Our target is a HigB family toxin from a type II toxin-antitoxin system of the Bacteroidota/Chlorobiota group, and our binder is an antibody Fv.

The target sequence: MKPIRNLIDEIENGNFESPQELIKTRPDADCVHGGEFYFFDINIHRTLILIEFEENGAATIVWAGNHDDYELTFKNNRKVIKKWLRDNDWI

The starting design: VH: EVQLVQSGAEVKKPGSSVKVSCKASGYTFRSSAISWVRQAPGQGLEWMGEIIVILGFPYYAQKFQGRVTITADESTSTAYMELSSLRSEDTAVYYCARGDIGIKGLLYWGQGTLVTVSS VL: NFMLTQPHSVSESPGKTVTISCTRSSGRIRNKLLQWYQQRPGSAPTTVIYRGSNRFSGVPDRFSGSIDSSSNSASLTISGLKTEDEADYYCQSYDSGHRAFVFGGGTKLTVL

Backbone model:
Amino acid sequence: MKPIRNLIDEIENGNFESPQELIKTRPDADCVHGGEFYFFDINIHRTLILIEFEENGAATIVWAGNHDDYELTFKNNRKVIKKWLRDNDWI
Amino acid sequence: EVQLVQSGAEVKKPGSSVKVSCKASGYTFRSSAISWVRQAPGQGLEWMGEIIVILGFPYYAQKFQGRVTITADESTSTAYMELSSLRSEDTAVYYCARGDIGIKGLLYWGQGTLVTVSS
Amino acid sequence: NFMLTQPHSVSESPGKTVTISCTRSSGRIRNKLLQWYQQRPGSAPTTVIYRGSNRFSGVPDRFSGSIDSSSNSASLTISGLKTEDEADYYCQSYDSGHRAFVFGGGTKLTVL
Repeated sequence: MKPIRNLIDEIENGNFESPQELIKTRPDADCVHGGEFYFFDINIHRTLILIEFEENGAATIVWAGNHDDYELTFKNNRKVIKKWLRDNDWI
Repeated sequence: EVQLVQSGAEVKKPGSSVKVSCKASGYTFRSSAISWVRQAPGQGLEWMGEIIVILGFPYYAQKFQGRVTITADESTSTAYMELSSLRSEDTAVYYCARGDIGIKGLLYWGQGTLVTVSS
Repeated sequence: NFMLTQPHSVSESPGKTVTISCTRSSGRIRNKLLQWYQQRPGSAPTTVIYRGSNRFSGVPDRFSGSIDSSSNSASLTISGLKTEDEADYYCQSYDSGHRAFVFGGGTKLTVL
């Protein structure tokens, strides 16, 4: 799990001002809502991270699970991800 | 019904260690974060650290870095907090508490474990 | 690091309304990362409000949470005060730079 900690440190130390700056550094970032919610794959885990560019790139782990957990929760579907974010008061 | 049941009260000597357990039931343990919060007599709440169970790595408050170890055992749905090099000012009630990973807050609390450090 | 400052105590009569403040010392107060806990004497804390304004399960609707960006503070408001509301109340937020929870100092509510 050291890689996920390193990812969070990288995001927050990078002082990214926009999604475009983030993606230049981390092209594996998968933006799934509003320019602020991103999935990252680290080994066997998927991690949903809120990145608040106006808050100096503050990064918050919103959800984490293995690929089976991801499929059960989100059905590989962006509309389901959006509904989940809404149901959990993230949006 | 979500429950967090902690191990019993302990009396310890200065310089020793204590390990408190927190057994969770009534929810999917791996999908949560478990925090440890202590409260010295007459004092407020003090966050010690958390573990995001599925990821298996803890975060510690700076004050406790190097003295605290937080672990989780998914097979028994139990989290542990171990505090070493105990001092008299470590006398407190120690709480475990569950939060959903993304809330960065605590939703369910254990009953508390009194740890008394006396010479 | 930032601090969360609460009044040491507040008091009010049964049936009235009280507001407990929680002021963040530096950086912007973050509604979605702001919780309130109640602790009755001799008991473990219980969660009242999470993410600024959401009541936790079983919490009466007379408890509400809000923020005020201009004063950089959050408020817990308890209307229709009852004697069982007499407790210590803590706000809590998250310091993403240090990956740490931050608690306010606590407020003792007395219902007279």

Every structure and binding effect here is computed, not measured, and may be mistaken. Numbering runs sequentially along each chain; binder residues are marked heavy or light, and the rest are the target's.

How does the design sit? In CDR-H2, heavy Ile52, Ile54, Leu55 and Phe57 cover a patch around the target's Ile4, His45, Ile61 and Ala64. CDR-H3 lies along the strand carrying Thr60 to Val62, while the light chain reaches Asn88 and Trp90. Salt bridges join heavy Arg30 to Asp69, light Arg30 to Glu52, and light Arg99 to Asp9 and Glu12. Each round mutates the best design so far, the template, which is replaced only when a variant beats it.

Say we put valine in place of heavy Ile54, which rests against His45, Ala64 and Gly65. Gain, loss, or no real change in binding? No real change is predicted. Valine keeps only Ala64, suggesting that isoleucine's extra reach matters little.

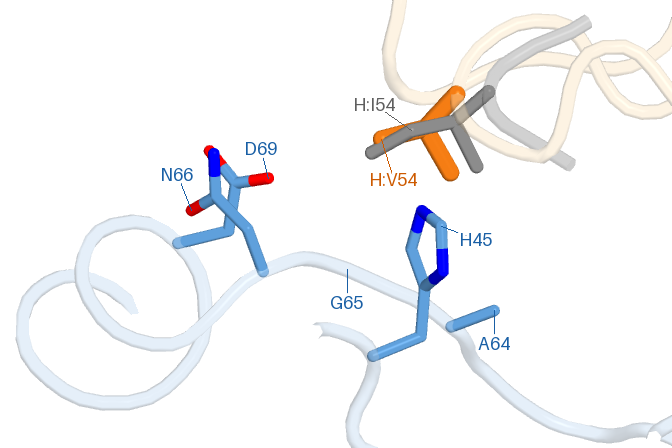
Valine (orange) in place of heavy Ile54 (gray), with target residues including His45, Ala64 and Gly65 in blue. Each close-up shows one of several predicted models, with close polar atoms joined by dashes; the text goes by what most predictions agree on, which may be fewer bonds.

Take methionine in place of heavy Ile101, which touches Ile61, and phenylalanine in place of heavy Lys104, which touches Thr60. Is this variant worse than the template? Yes, it is predicted to bind worse. It cannot be placed reliably on the target, so we have no contacts to explain why.

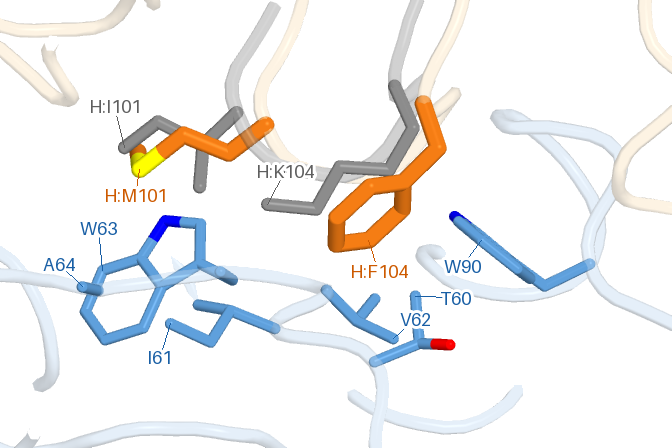
Methionine and phenylalanine in place of heavy Ile101 and Lys104, with target Thr60 through Ala64 and Trp90.

Heavy Pro58 grazes Arg5, and light Arg51 hydrogen-bonds to the backbone of Asn88. Gain, loss or no change from tyrosine in place of the proline and isoleucine in place of the arginine? No change, as modelled. The tyrosine lies against Arg5 and bonds to it through its own backbone, the isoleucine meets Asp89, and light Ser96 bonds to Glu52. These gains may simply offset the lost bond.

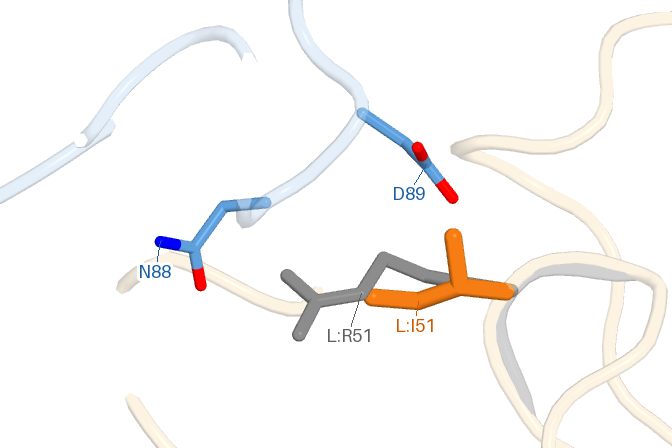
Isoleucine in place of light Arg51, near target Asn88 and Asp89, with the old binder overlaid on the new pose.

Heavy Leu55 touches Ile4, His45 and Ala64, and heavy Ile101 touches Ile61. Does valine in place of the first, with tyrosine in place of the second, help or hurt? Neither, by prediction. Valine retains only His45, while tyrosine settles against Trp63 and Ala64, perhaps replacing the nonpolar contact that valine gives up.

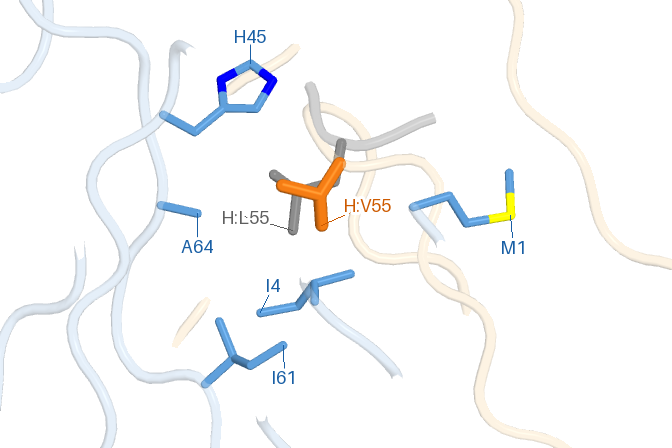
Valine in place of heavy Leu55, with target Ile4, His45 and Ala64.

What would you expect from tyrosine in place of heavy Phe57, which leans on Ile4 and Arg5, plus serine in place of light Gly97, which has no lasting contact? Probably nothing, says the prediction. Tyrosine keeps Arg5 but leaves Ile4, and serine finds no partner. Here one aromatic ring seems to stand in for another.

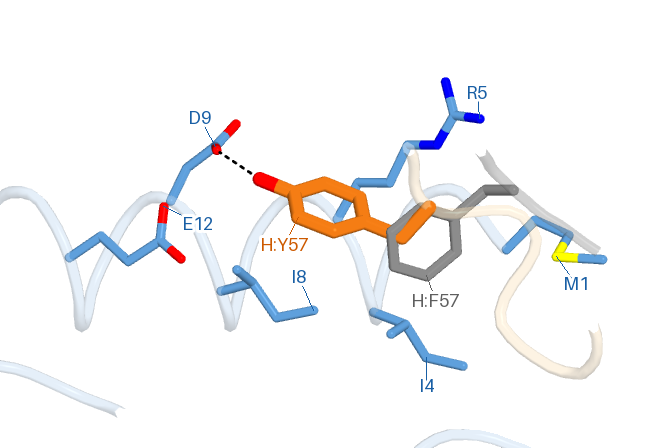
Tyrosine in place of heavy Phe57, with target Ile4, Arg5, Ile8 and Asp9.

Light Lys32 bonds to the backbone of Trp90, and light Asn54 brushes Asp89. Which way, if any, would leucine and methionine in their respective places move binding? Predicted binding stays put. Methionine makes no stable contact, while leucine lies against Trp90, apparently an even trade of hydrogen bonding for nonpolar contact.

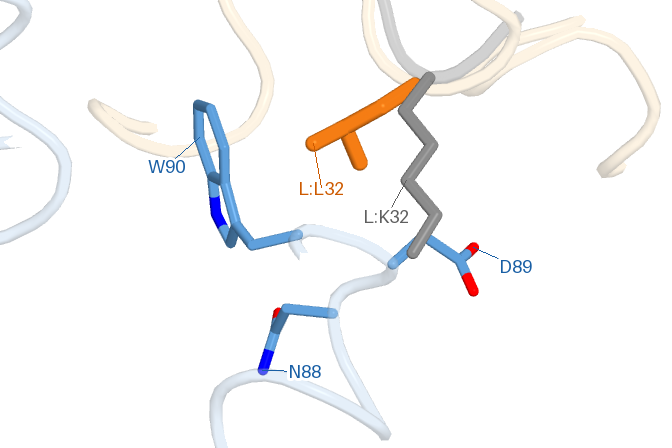
Leucine in place of light Lys32, near target Asn88, Asp89 and Trp90, with the old binder overlaid on the new pose.

Suppose we put serine in place of light Arg28, which has no regular partner on the target. Do we gain or lose anything? No real change is computed. Serine is equally unengaged, so there was probably little to disturb.

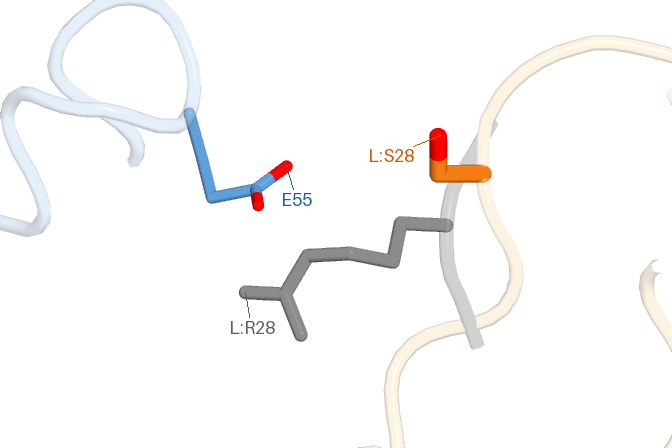
Serine in place of light Arg28, with target Glu55.

Now take glutamine in place of heavy Phe57, the ring against Ile4 and Arg5, and valine in place of heavy Gly102, which bonds backbone to backbone with Val62. Is this worse than the template? Yes, far worse by prediction, and no dependable pose emerges. Losing the ring or crowding the strand with a branched side chain could be responsible; we cannot separate them.

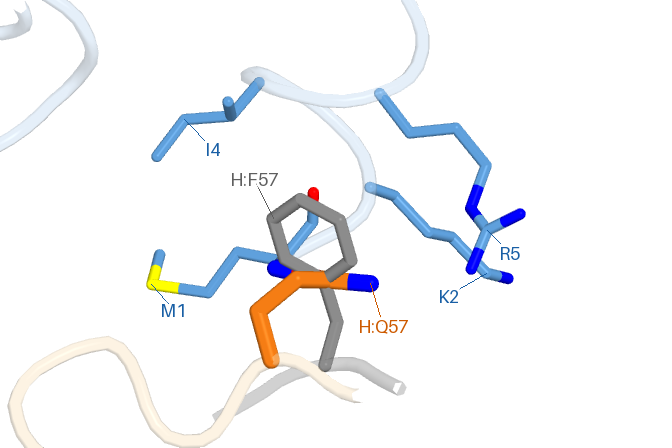
Glutamine in place of heavy Phe57, with target Met1, Lys2, Ile4 and Arg5.

Light Tyr50, in the framework, holds no target residue, while light Arg99 pairs with Asp9 and Glu12. Gain, loss or no change from lysine in place of the tyrosine and tryptophan in place of the arginine? No change is expected. Lysine stays idle, while tryptophan touches Ile8 and hydrogen-bonds to Glu12, so those salt bridges look replaceable.

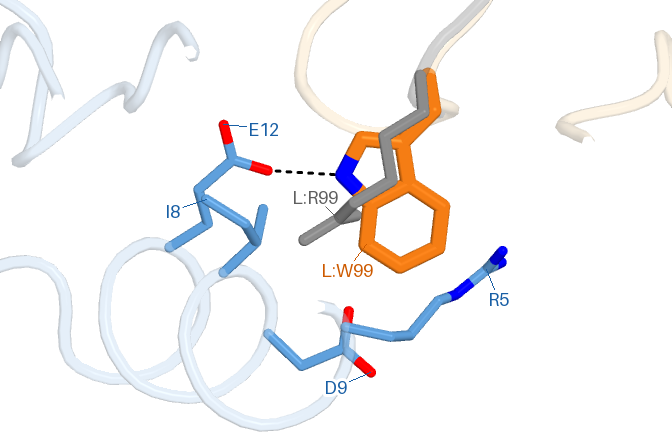
Tryptophan in place of light Arg99, with target Ile8, Asp9 and Glu12.

Consider tyrosine in place of heavy Phe57, against Ile4 and Arg5, with asparagine in place of heavy Gly102, the backbone partner of Val62. Does the pair help or hurt? It helps greatly in the prediction, and becomes the template. Tyrosine spreads over Ile4, Arg5, Ile8 and Ile61, and asparagine exchanges the Val62 bond for contact with Trp84. Heavy Tyr59 gains a bond to the Ile61 backbone, and light Ser96 one to Glu52. Since the same tyrosine appeared in a neutral pair earlier, we might suspect that asparagine reseats the interface, but it is never tested alone.

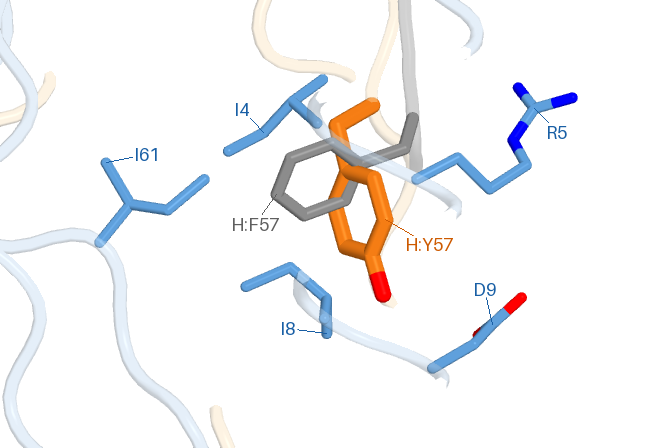
Tyrosine in place of heavy Phe57, near target Ile4, Arg5, Ile8 and Ile61, with the old binder overlaid on the new pose.

In this template, heavy Lys104 bonds to the Ile61 backbone and lies against Trp90. What should leucine in its place do to binding? Probably weaken it, according to the model. Leucine touches Thr60 instead, the pose shifts, and heavy Tyr57 loses Ile8, although heavy Asn102 gains bonds. Leucine's side chain cannot donate a hydrogen bond, so lysine's long, charged arm may be holding the loop in position.

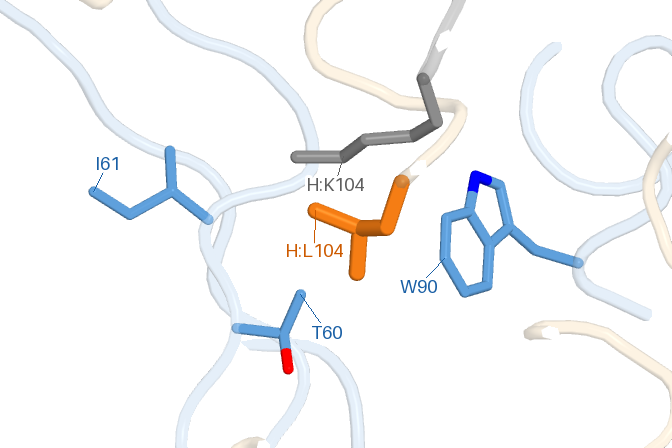
Leucine in place of heavy Lys104, with target Thr60, Ile61 and Trp90.

Heavy Gly56 just reaches Met1, and heavy Asn102 rests on Trp84. In what direction, if any, would tyrosine in place of the glycine and isoleucine in place of the asparagine move binding? Downward, as computed. Tyrosine meets Lys2, isoleucine touches Trp63 rather than Trp84, and heavy Arg30 loses its salt bridge to Asp69. Either bulkier residue might unsettle the heavy chain's fit.

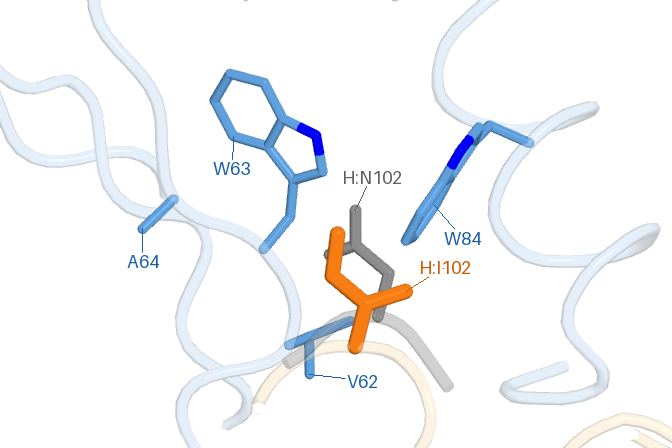
Isoleucine in place of heavy Asn102, with target Val62, Trp63 and Trp84.

Say we put arginine in place of light Asn31 and serine in place of light Gly97, whose backbones bond to Asp89 and Glu52 respectively. Gain, loss, or no real change? A large predicted loss. Yet both bonds survive, serine adds contact with Glu55, and light Arg51 meets Asn88. The contacts do not explain this result.

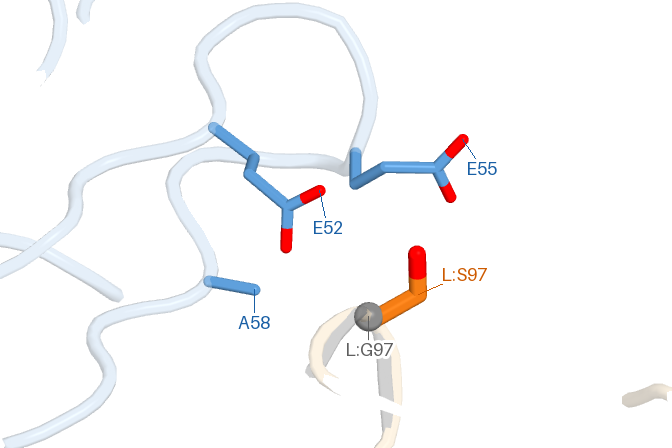
Serine in place of light Gly97, with target Glu52, Glu55 and Ala58.

Try tryptophan in place of heavy Gly56, which skims Met1, and glutamine in place of heavy Lys104, which holds Ile61 and Trp90. Is the variant worse than the template? Yes, its predicted binding is far worse. Tryptophan finds no stable partner. Glutamine keeps the Ile61 bond but trades Trp90 for Thr60, while heavy Tyr59 and light Ser96 lose bonds to that strand. Perhaps the bond alone cannot replace lysine, or perhaps tryptophan's bulk is to blame.

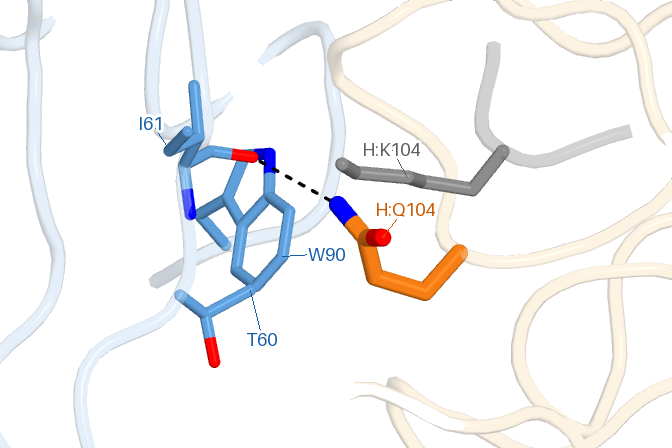
Glutamine in place of heavy Lys104, with target Thr60, Ile61 and Trp90.

Light Arg99 now pairs with Glu12 and lies across Ala58, Ala59 and Thr60. Gain, loss or no change from glutamine in its place? A predicted gain, and the mutation joins the template. Glutamine keeps only Ala59, but heavy Asn102 gains a bond to Asn88 and light Arg28 a salt bridge to Asp89. Although some other contacts lapse, a smaller, neutral side chain may let the binder settle better elsewhere.

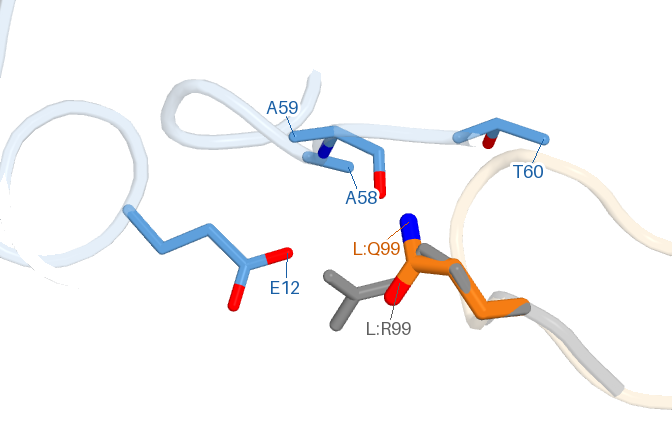
Glutamine in place of light Arg99, with target Glu12, Ala58, Ala59 and Thr60.

Light Lys32 now touches Asn88 and Asp89, and light Leu33 touches Trp90. Does arginine in place of the lysine, with phenylalanine in place of the leucine, help or hurt? It is predicted to help, and both mutations enter the template. Arginine bonds to the Asn88 backbone and lies along Asp89 and Trp90, while phenylalanine also meets Trp90. Their flat groups plausibly suit the tryptophan ring, though neither earns separate credit. Heavy Tyr57 and Tyr59 give up strand contacts and bond to Asp9 and Glu12 respectively.

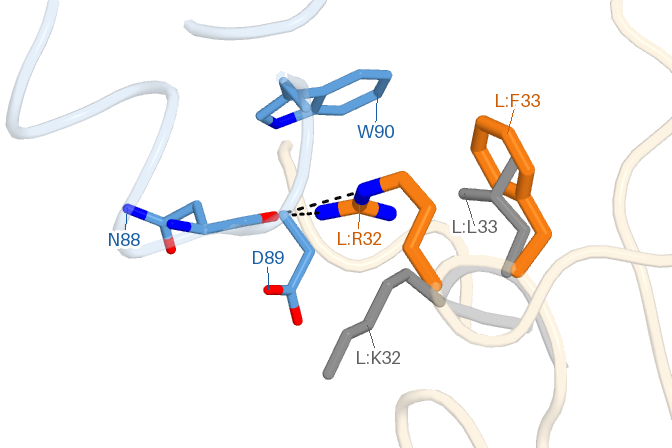
Arginine and phenylalanine in place of light Lys32 and Leu33, near target Asn88, Asp89 and Trp90, with the old binder overlaid on the new pose.

Heavy Tyr57 covers Arg5 and Ile8 and bonds to Asp9, while light Arg30 pairs with Glu52. What would you expect from aspartate in place of the tyrosine and glycine in place of the arginine? Much weaker binding is the prediction. Aspartate forms a salt bridge with Arg5 and touches Lys2 and Ile4, but leaves Ile8 and Asp9, and glycine holds nothing. The new charge pair apparently cannot repay the loss of both the ring and the Glu52 bridge.

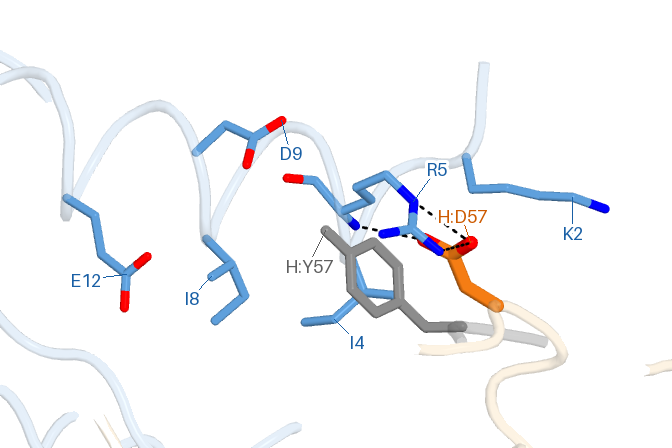
Aspartate in place of heavy Tyr57, with target Lys2, Ile4, Arg5, Ile8 and Asp9.

Heavy Ile52 sits against Ile61, and light Phe33 against Trp90. Which way, if any, would binding move with leucine in place of the isoleucine and serine in place of the phenylalanine? Sharply downward, by prediction. With no trustworthy pose, we can only guess that serine leaves Trp90 uncovered or that leucine's different branching fits Ile61 poorly.

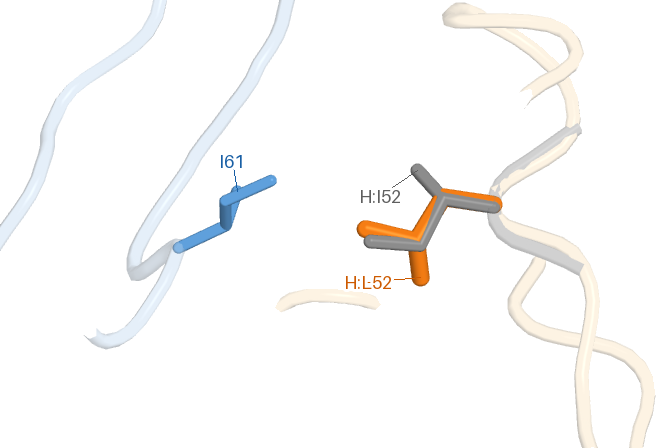
Leucine in place of heavy Ile52, near target Ile61, with the variant overlaid on the template's pose.

So which design comes out best? It is the template carrying heavy Tyr57 and Asn102 with light Arg32, Phe33 and Gln99. It is predicted to bind far better than the start, and its interface is modelled with confidence.

Its sequence: VH: EVQLVQSGAEVKKPGSSVKVSCKASGYTFRSSAISWVRQAPGQGLEWMGEIIVILGYPYYAQKFQGRVTITADESTSTAYMELSSLRSEDTAVYYCARGDINIKGLLYWGQGTLVTVSS VL: NFMLTQPHSVSESPGKTVTISCTRSSGRIRNRFLQWYQQRPGSAPTTVIYRGSNRFSGVPDRFSGSIDSSSNSASLTISGLKTEDEADYYCQSYDSGHQAFVFGGGTKLTVL

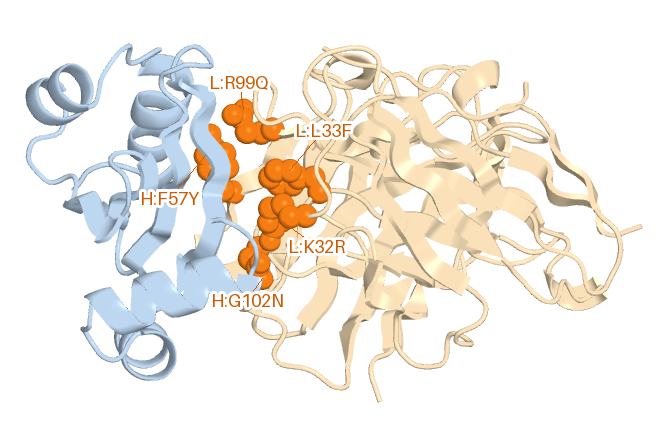
The whole final complex, with the target pale blue, the binder pale orange, and side chains that differ from the start as orange spheres.

What, then, does this target want? Around Ile61, His45 and Ala64, the predictions favor a nonpolar cover from heavy Ile52, Ile54, Leu55 and Ile101, with some latitude in size at the last three. Along the helix from Arg5 to Glu12, they favor rings that can also hydrogen-bond, heavy Tyr57 and Tyr59, and neutral glutamine over arginine at light 99. Around Trp84, Asn88 and Trp90, they favor small, polar heavy Asn102, the pairing of light Arg32 and Phe33, and heavy Lys104 spanning Trp90 and the Ile61 backbone. Heavy Arg30, light Arg30 and light Arg51 supply salt bridges to acidic residues.

The clearest thing to avoid is leucine at heavy 104, and both other replacements of that lysine also appear in losing variants. With less certainty, because the mutations come in pairs, the predictions disfavor bulk at heavy 56, losing the ring at heavy 57 or light 33, branched nonpolar residues at heavy 102, and light Arg31 together with light Ser97.